# Reading substitutions in a minibinder against a Porphyromonas adenylyltransferase

A tyrosine flanked by proline and leucine marks this site on the target, a probable nicotinate-nucleotide adenylyltransferase from Porphyromonas. A 67-residue minibinder faces it with its first and third helices. All structures and binding effects here are predicted by computation, not measured.

Target sequence: MREILFYPGSYSPLHIGHLCLANYIIEQMRDRFDELWFSLTPSNPFKEDNLLLPDDFRRRWAESLLREHPKIRLSLDEWELPQPNYTLRTMQYLHAKYPDSHFTLLMGLDSLLWLHKWYHSDELTQTTDILVYPRPGYHLPEDFEMPARTRVIDDVPTYEVSSTDIRERLEEGKDLPYLLATSIDDPLYRELLELIHTSGHRNGAEA

Starting binder: RRYSIMEILLFRLAEYAYKDGVISDKEYADYYREIEELFAGEIFSPKDIRQQNDLMNRLIRLLEERQ

Folding the sequences together gives this model.
Amino acid sequence: MREILFYPGSYSPLHIGHLCLANYIIEQMRDRFDELWFSLTPSNPFKEDNLLLPDDFRRRWAESLLREHPKIRLSLDEWELPQPNYTLRTMQYLHAKYPDSHFTLLMGLDSLLWLHKWYHSDELTQTTDILVYPRPGYHLPEDFEMPARTRVIDDVPTYEVSSTDIRERLEEGKDLPYLLATSIDDPLYRELLELIHTSGHRNGAEA
Amino acid sequence: RRYSIMEILLFRLAEYAYKDGVISDKEYADYYREIEELFAGEIFSPKDIRQQNDLMNRLIRLLEERQ
Repeated sequence: MREILFYPGSYSPLHIGHLCLANYIIEQMRDRFDELWFSLTPSNPFKEDNLLLPDDFRRRWAESLLREHPKIRLSLDEWELPQPNYTLRTMQYLHAKYPDSHFTLLMGLDSLLWLHKWYHSDELTQTTDILVYPRPGYHLPEDFEMPARTRVIDDVPTYEVSSTDIRERLEEGKDLPYLLATSIDDPLYRELLELIHTSGHRNGAEA
Repeated sequence: RRYSIMEILLFRLAEYAYKDGVISDKEYADYYREIEELFAGEIFSPKDIRQQNDLMNRLIRLLEERQ
């Protein structure tokens, strides 16, 4: 039985904080997990989200950063599902597609706090193992009811890097290739800057 | 040979700091050797992972001070 950490997110874009966190977890828990999958969640066609980079760009960016890692992979399995994506349906799909694998859902503490609002969250938490990493600025309330099969890991370093902050600083004209595991001369980095500039102009003009 | 993501990221951070003029030729050579030593083995203890993270944060801070 292959043990896989499944880590869905927008990754808009994938950054050094994501890479460092994933590497720490897969190396520290190597007796428990064989692989970690960054699962790229496609944009919701029924929701306008001007903060998301295009799906194809997010894919090409993540592929470039992850192409040679032996234990960390990019998954596009969520792209095979009807939109919008629901985590319960994704986990059911994975179990059907990969019968020789077991999937544990990886999420931040910020996601855990809102998990009860997810599509059929009771069924999800009763049927799926969940691993939760700490996030700066998030704490469990004293009266928080921990879902079944859910475990918080507490010896994980935190990284104060976010895709939202990166996009905002890039809109301000700051160069941040070091937060993005790239260089200023990389064509993908330049495409990122162009996408951010175009999005920032539209958002500013329309707001 | 295969490089871990962390090793690649640290080399890129050190190179960026060097090309941005934040560190000298000698400092760059010292960082390069430090990275090679941190990744000489194939199994990393919690202490090794913390050392990798500390170096990452040190290099990021040097670069952030230039922004």

Each round makes substitutions in the running best binder and is compared with it.

## Round 1

What does changing arginine 12 to histidine do?

Result: Predicted binding is unchanged. Arginine hydrogen-bonds to the backbone of target Ala181, while the shorter histidine makes no lasting contact, so that bond seems dispensable. Arginine stays.

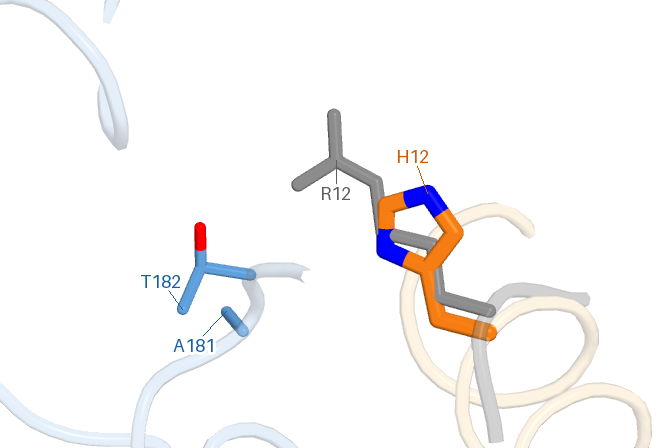
Arginine 12 to histidine near target Ala181 and Thr182, with the old side chain gray, the new one orange and target residues blue. Only one of the repeated predictions is pictured each time, with dashes for its possible hydrogen bonds; some don't hold up in repeat predictions, and the text doesn't count them.

## Round 2

How does asparagine 53 to serine fare?

Result: Computed binding goes up, making this the running best. Serine keeps the hydrogen bond to target Tyr159 and adds packing against Tyr24. Binder Arg2 gains a salt bridge to target Glu68, and binder Asn57 bonds to the target's Thr158 backbone. A smaller polar side chain may let the helix settle closer.

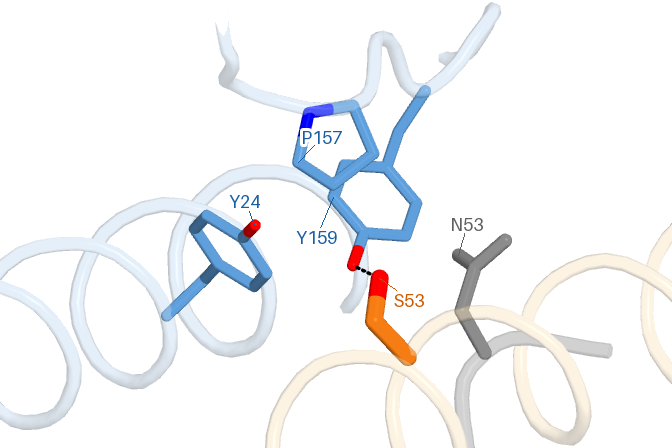
Asparagine 53 to serine, with target Tyr24, Pro157 and Tyr159.

## Round 3

What follows from isoleucine 60 to alanine with glutamate 64 to methionine?

Result: The pair brings a large predicted loss and is dropped. Alanine gives up isoleucine's packing on target Ile16 and only grazes Val161 and Leu179. Methionine still touches target Arg169 but lacks glutamate's salt bridge to it and hydrogen bond to Tyr178. Either substitution could be responsible.

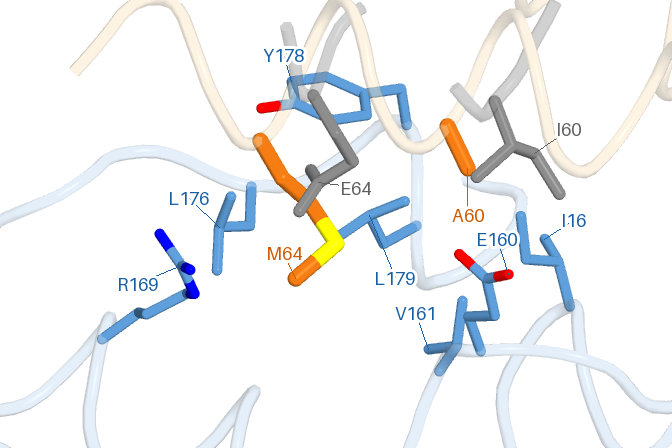
Isoleucine 60 to alanine and glutamate 64 to methionine, with target Ile16, Arg169, Tyr178 and Leu179.

## Round 4

What happens on changing isoleucine 49 to threonine?

Result: Predicted binding is sharply reduced, so isoleucine stays. It lies against target Tyr24, Glu27 and Gln28, whereas threonine reaches only Tyr24. Binder Arg50 and Ser53 also lose their packing on that ring. The patch probably needs a larger, more hydrophobic side chain.

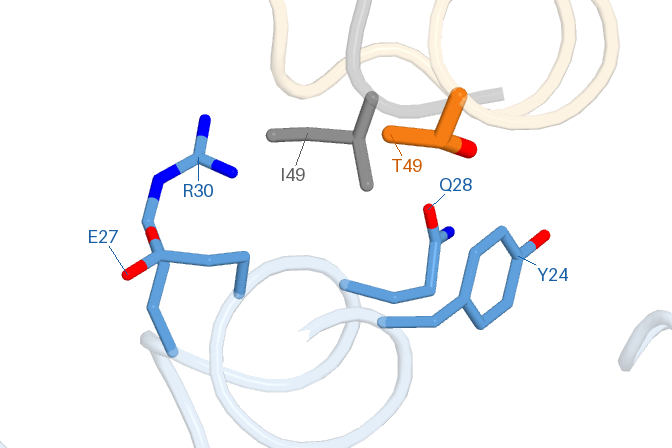
Isoleucine 49 to threonine, with target Tyr24, Glu27 and Gln28.

## Round 5

How does leucine 9 to isoleucine compare?

Result: This is computed to be unfavorable, and leucine is kept. Isoleucine retains the contact with target Ala181 and adds Ile16, which binder Leu13 stops touching. Branching next to the backbone may fit this part of the first helix less well.

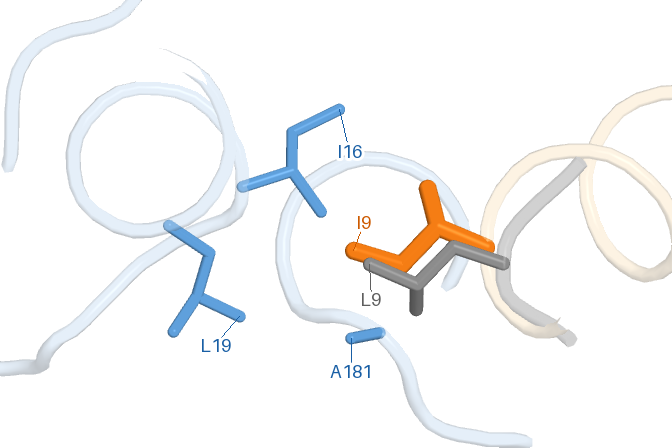
Leucine 9 to isoleucine, with target Ile16, Leu19 and Ala181.

## Round 6

What comes of methionine 6 to phenylalanine plus leucine 63 to tyrosine?

Result: Computed binding goes down, and neither is kept. Phenylalanine adds target Tyr24 to methionine's partners, Cys20 and Asn23, while tyrosine meets target Tyr178 as leucine does. The binder's Arg2 salt bridge and Leu13 contact with target Ile16 disappear. One or both rings may be too bulky.

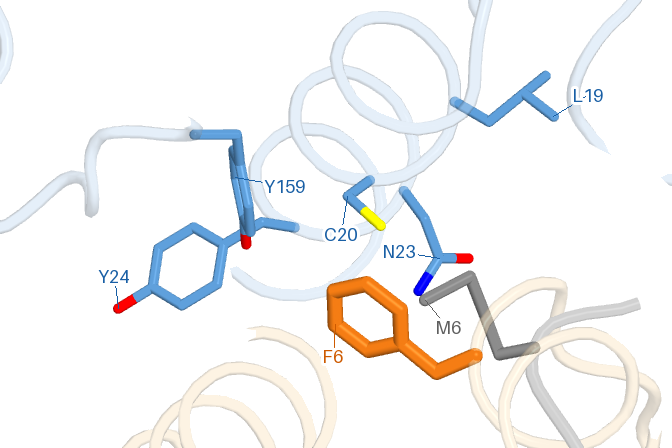
Methionine 6 to phenylalanine, with target Cys20, Asn23 and Tyr24.

## Round 7

What about leucine 13 to lysine with glutamate 64 to arginine?

Result: A large predicted loss leaves the running best in place. Lysine keeps leucine's contacts with target Ile16 and Tyr178 and adds backbone hydrogen bonds, but brings charge into a hydrophobic patch. Arginine pairs with target Asp165 instead of Arg169, whose like charge remains nearby. Both could be costly, and their effects are not separated.

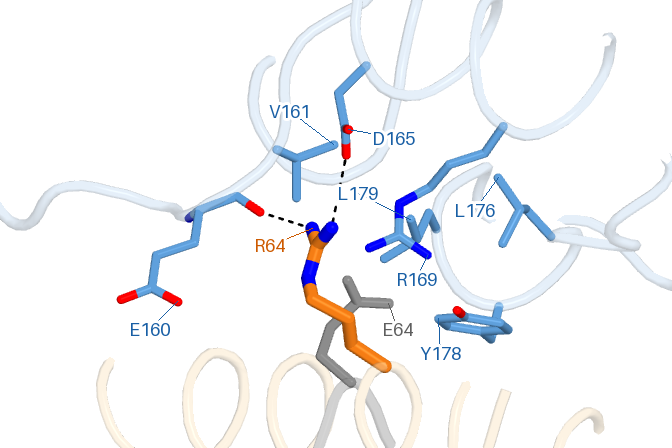
Glutamate 64 to arginine, with target Glu160, Asp165 and Arg169.

## Round 8

How do leucine 9 to phenylalanine and proline 46 to valine perform together?

Result: They are computed to be strongly unfavorable and are discarded. Phenylalanine reaches beyond target Ala181 to Ile16 and Tyr178, while binder Leu13 loses Ile16, perhaps through crowding. Valine lacks the backbone hydrogen bond that proline makes to target Gln28. Either may contribute.

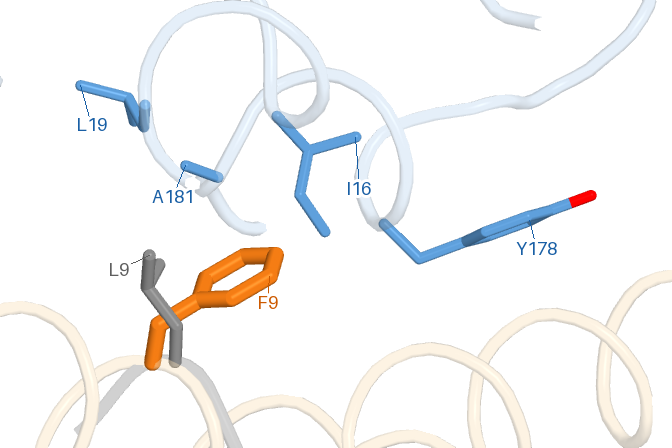
Leucine 9 to phenylalanine, with target Ile16, Tyr178 and Ala181.

## Round 9

What is the effect of proline 46 to glutamine with isoleucine 49 to leucine?

Result: Predicted binding is improved, and both join the running best. Glutamine loses the bond to target Gln28 and only brushes the surface. Leucine covers target Tyr24, Glu27 and Gln28 as before, while binder Ser53 gains target Pro157 and binder Ile5 gains target Asn23. The third helix may sit better, though neither substitution can be credited alone.

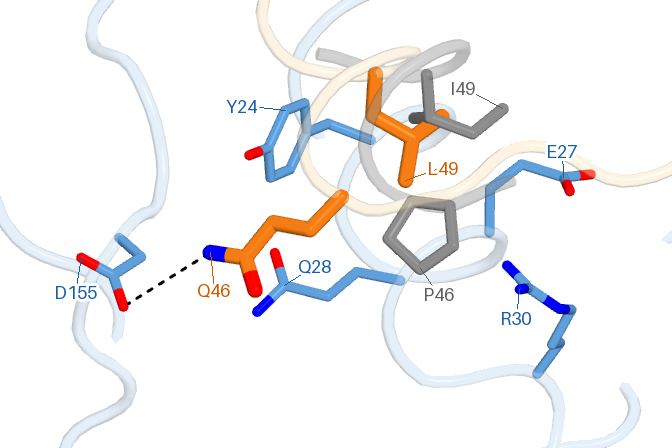
Proline 46 to glutamine and isoleucine 49 to leucine, with target Tyr24, Glu27, Gln28 and Asp155.

## Round 10

What does valine 22 to isoleucine do?

Result: Computed binding holds level, and valine stays. Neither side chain has a stable target contact from this binder loop, which likely explains the indifference.

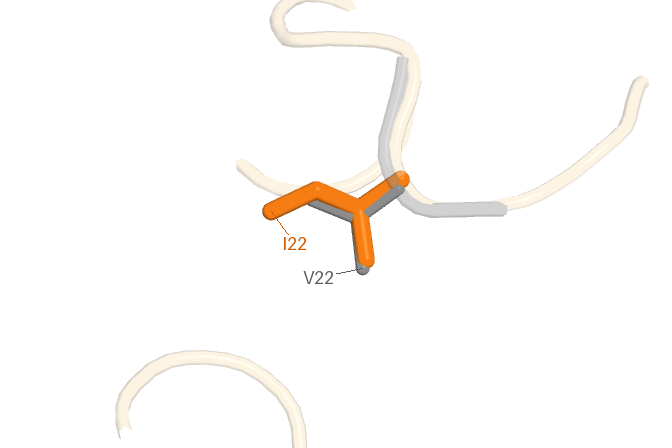
Valine 22 to isoleucine, with no target residue close enough to draw.

## Round 11

How does glutamate 64 to aspartate fare?

Result: There is no clear predicted gain or loss, so glutamate remains. The shorter acid gives up packing on target Tyr178 but keeps the hydrogen bond to it and the salt bridge with Arg169. That packing appears expendable.

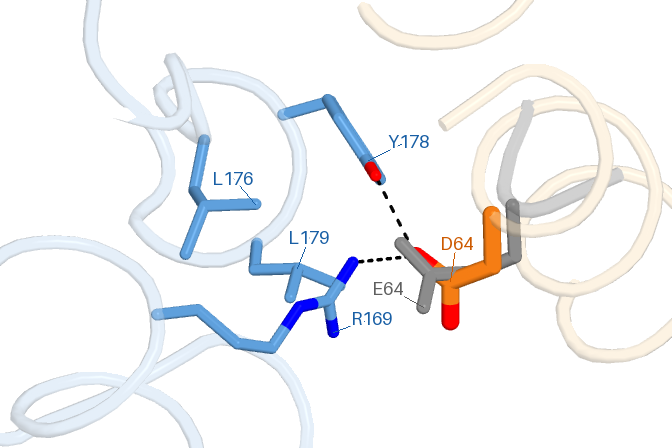
Glutamate 64 to aspartate, with target Arg169 and Tyr178.

## Round 12

What happens with leucine 49 to isoleucine and arginine 50 to glutamate?

Result: Computed binding goes down steeply, and the pair is rejected. Isoleucine loses target Gln28. Glutamate rests on target Tyr24, abandoning arginine's packing on Pro157 and hydrogen bond to the Asp155 backbone. Binder Ser53 and Asn57 also lose contacts with that loop. Placing an acid near the target's Asp155 and Glu27 may hurt, but this is not tested alone.

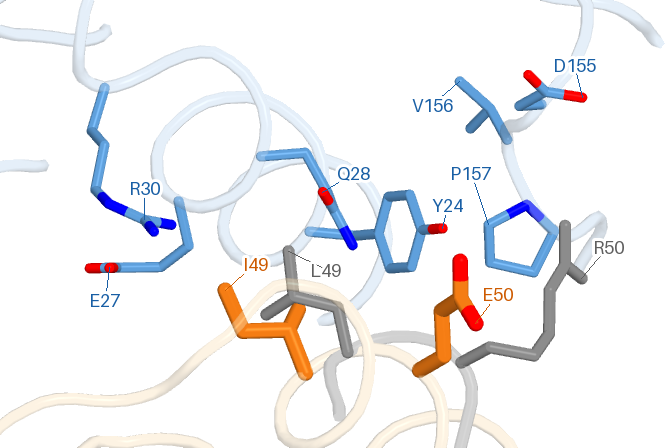
Leucine 49 to isoleucine and arginine 50 to glutamate, with target Tyr24, Gln28, Asp155 and Pro157.

## Round 13

What follows from phenylalanine 11 to leucine?

Result: Predicted binding stays about the same, and phenylalanine is retained. Although this position is on the first helix, neither residue steadily engages the target.

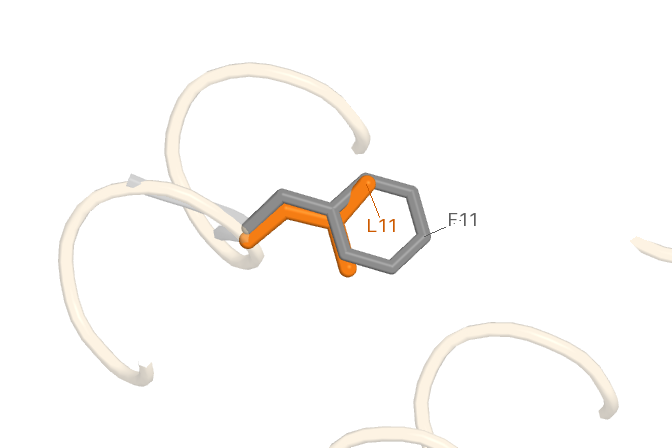
Phenylalanine 11 to leucine, with no target residue within drawing range.

## Round 14

How does isoleucine 5 to leucine with leucine 63 to isoleucine compare?

Result: The pair is computed to be neutral and is not adopted. Position 5 still meets target Leu19, Asn23 and His69, and position 63 still meets Tyr178. The binder loses contacts with target Ala181 and its Gln67 bond to target Tyr178, at no evident net cost.

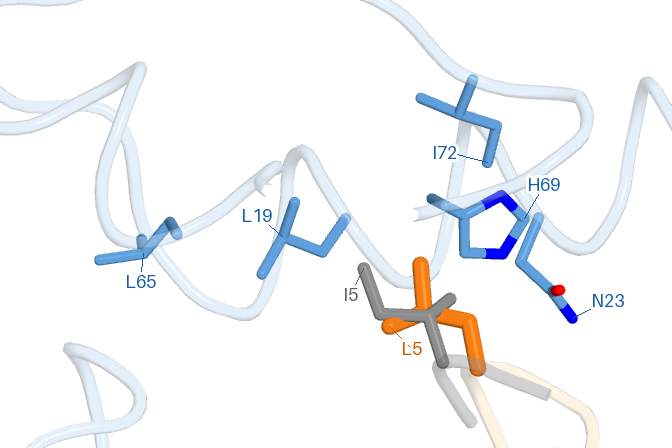
Isoleucine 5 to leucine, with target Leu19, Asn23 and His69.

## Round 15

What about isoleucine 5 to leucine with phenylalanine 44 to proline?

Result: Predicted binding is essentially unchanged, as is the running best. Leucine keeps the same packing and adds a backbone hydrogen bond to target His69. Proline preserves the loop's backbone bond to target Arg30, which apparently needs no aromatic side chain. Binder Arg50 loses its bond to target Asp155.

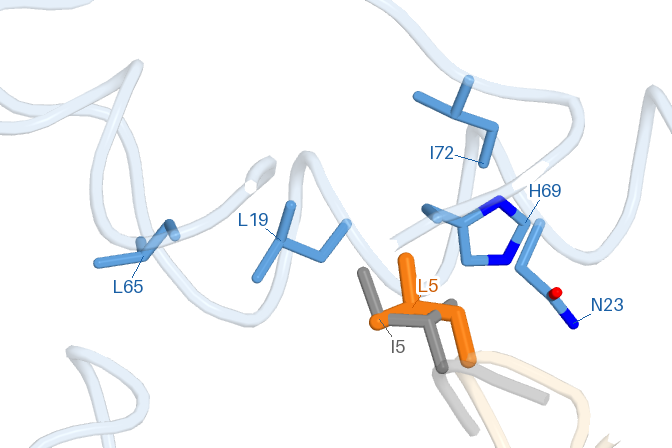
Isoleucine 5 to leucine, with target Leu19, Leu65 and His69.

## Round 16

What comes of tyrosine 16 to phenylalanine?

Result: Computed binding hardly moves, and tyrosine stays. Removing the hydroxyl ends a hydrogen bond to target Asp175, but the ring still lies against Pro177 and Tyr178. The hydroxyl seems to add little.

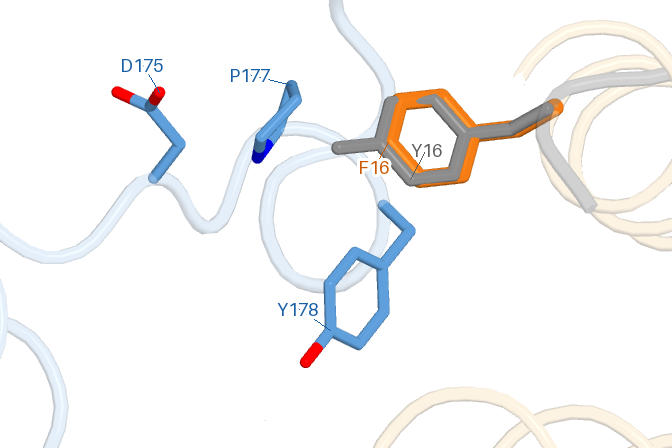
Tyrosine 16 to phenylalanine, with target Asp175, Pro177 and Tyr178.

## Round 17

What is the effect of glutamine 67 to glycine?

Result: No clear change is predicted, so glutamine is kept. Glycine loses the hydrogen bond to target Tyr178, which may be worth little at the binder's presumably mobile end.

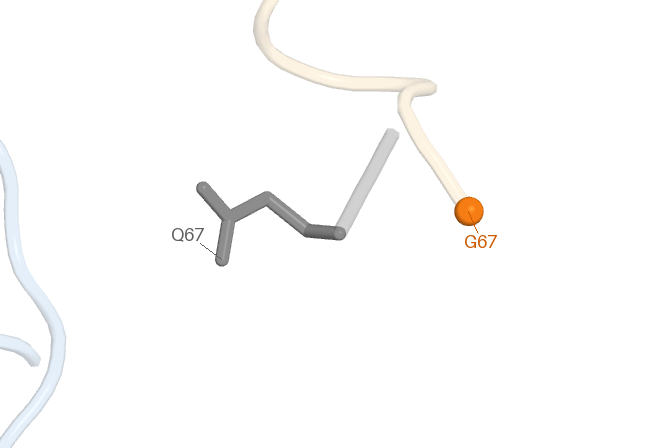
Glutamine 67 to glycine, with the old binder laid onto the new pose and no target residue close enough to draw.

## Round 18

How do arginine 12 to alanine and glutamate 64 to lysine fare?

Result: Predicted binding is about equal, and neither is carried forward. Alanine drops the bond to target Ala181. Lysine trades glutamate's bonds to target Arg169 and Tyr178 for a salt bridge with Asp165 and a hydrogen bond to the Glu160 backbone. These, and new binder packing on target Tyr159, may offset the repulsion from Arg169. Charge reversal alone therefore seems unlikely to explain round 7.

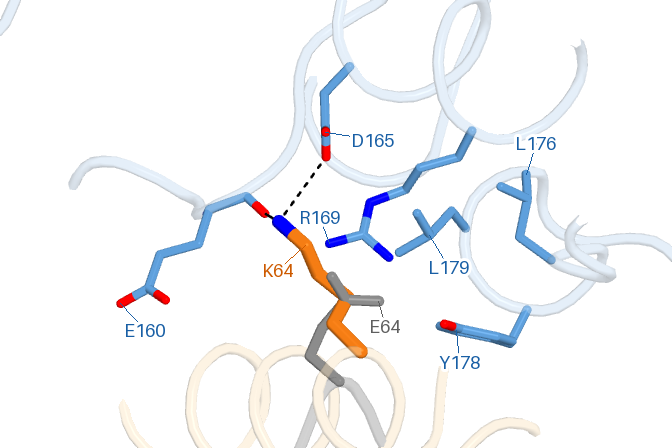
Glutamate 64 to lysine, with target Glu160, Asp165 and Arg169.

## What does this target want from a binder?

The overall best comes from round 9 and carries asparagine 53 to serine, proline 46 to glutamine and isoleucine 49 to leucine. It shows a large predicted gain over the start, with a confidently modelled interface.

Final binder: RRYSIMEILLFRLAEYAYKDGVISDKEYADYYREIEELFAGEIFSQKDLRQQSDLMNRLIRLLEERQ

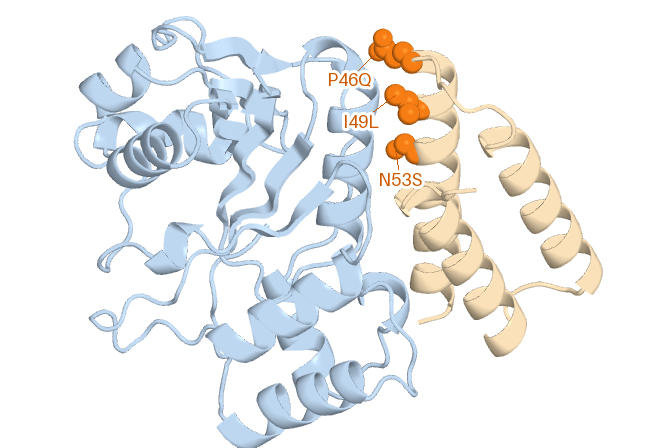
The final complex, with the target pale blue, the binder pale orange and the side chains that differ from the start as orange spheres.

On the binder's third helix, the predictions favor a sizeable aliphatic residue at 49 against target Tyr24, Glu27 and Gln28, best as leucine paired with Gln46. They favor a small serine at 53 beside target Tyr159, and keeping Arg50 against the target's Asp155–Pro157 loop. Either acid at 64 pairs with target Arg169, though lysine can find other partners.

On the first helix, the predictions favor keeping hydrophobic residues at 5, 6, 9 and 13 along target Leu19, Cys20, Ala181 and Tyr178, with leucine at 9. A ring at 16 covers target Pro177 and Tyr178. The hydrogen bonds from binder positions 12, 16 and 67 each appear optional.

The predictions argue against threonine at 49 and isoleucine at 9. Less certainly, because each comes with another substitution, they discourage added rings at 6, 9 or 63, lysine at 13, glutamate at 50 and alanine at 60.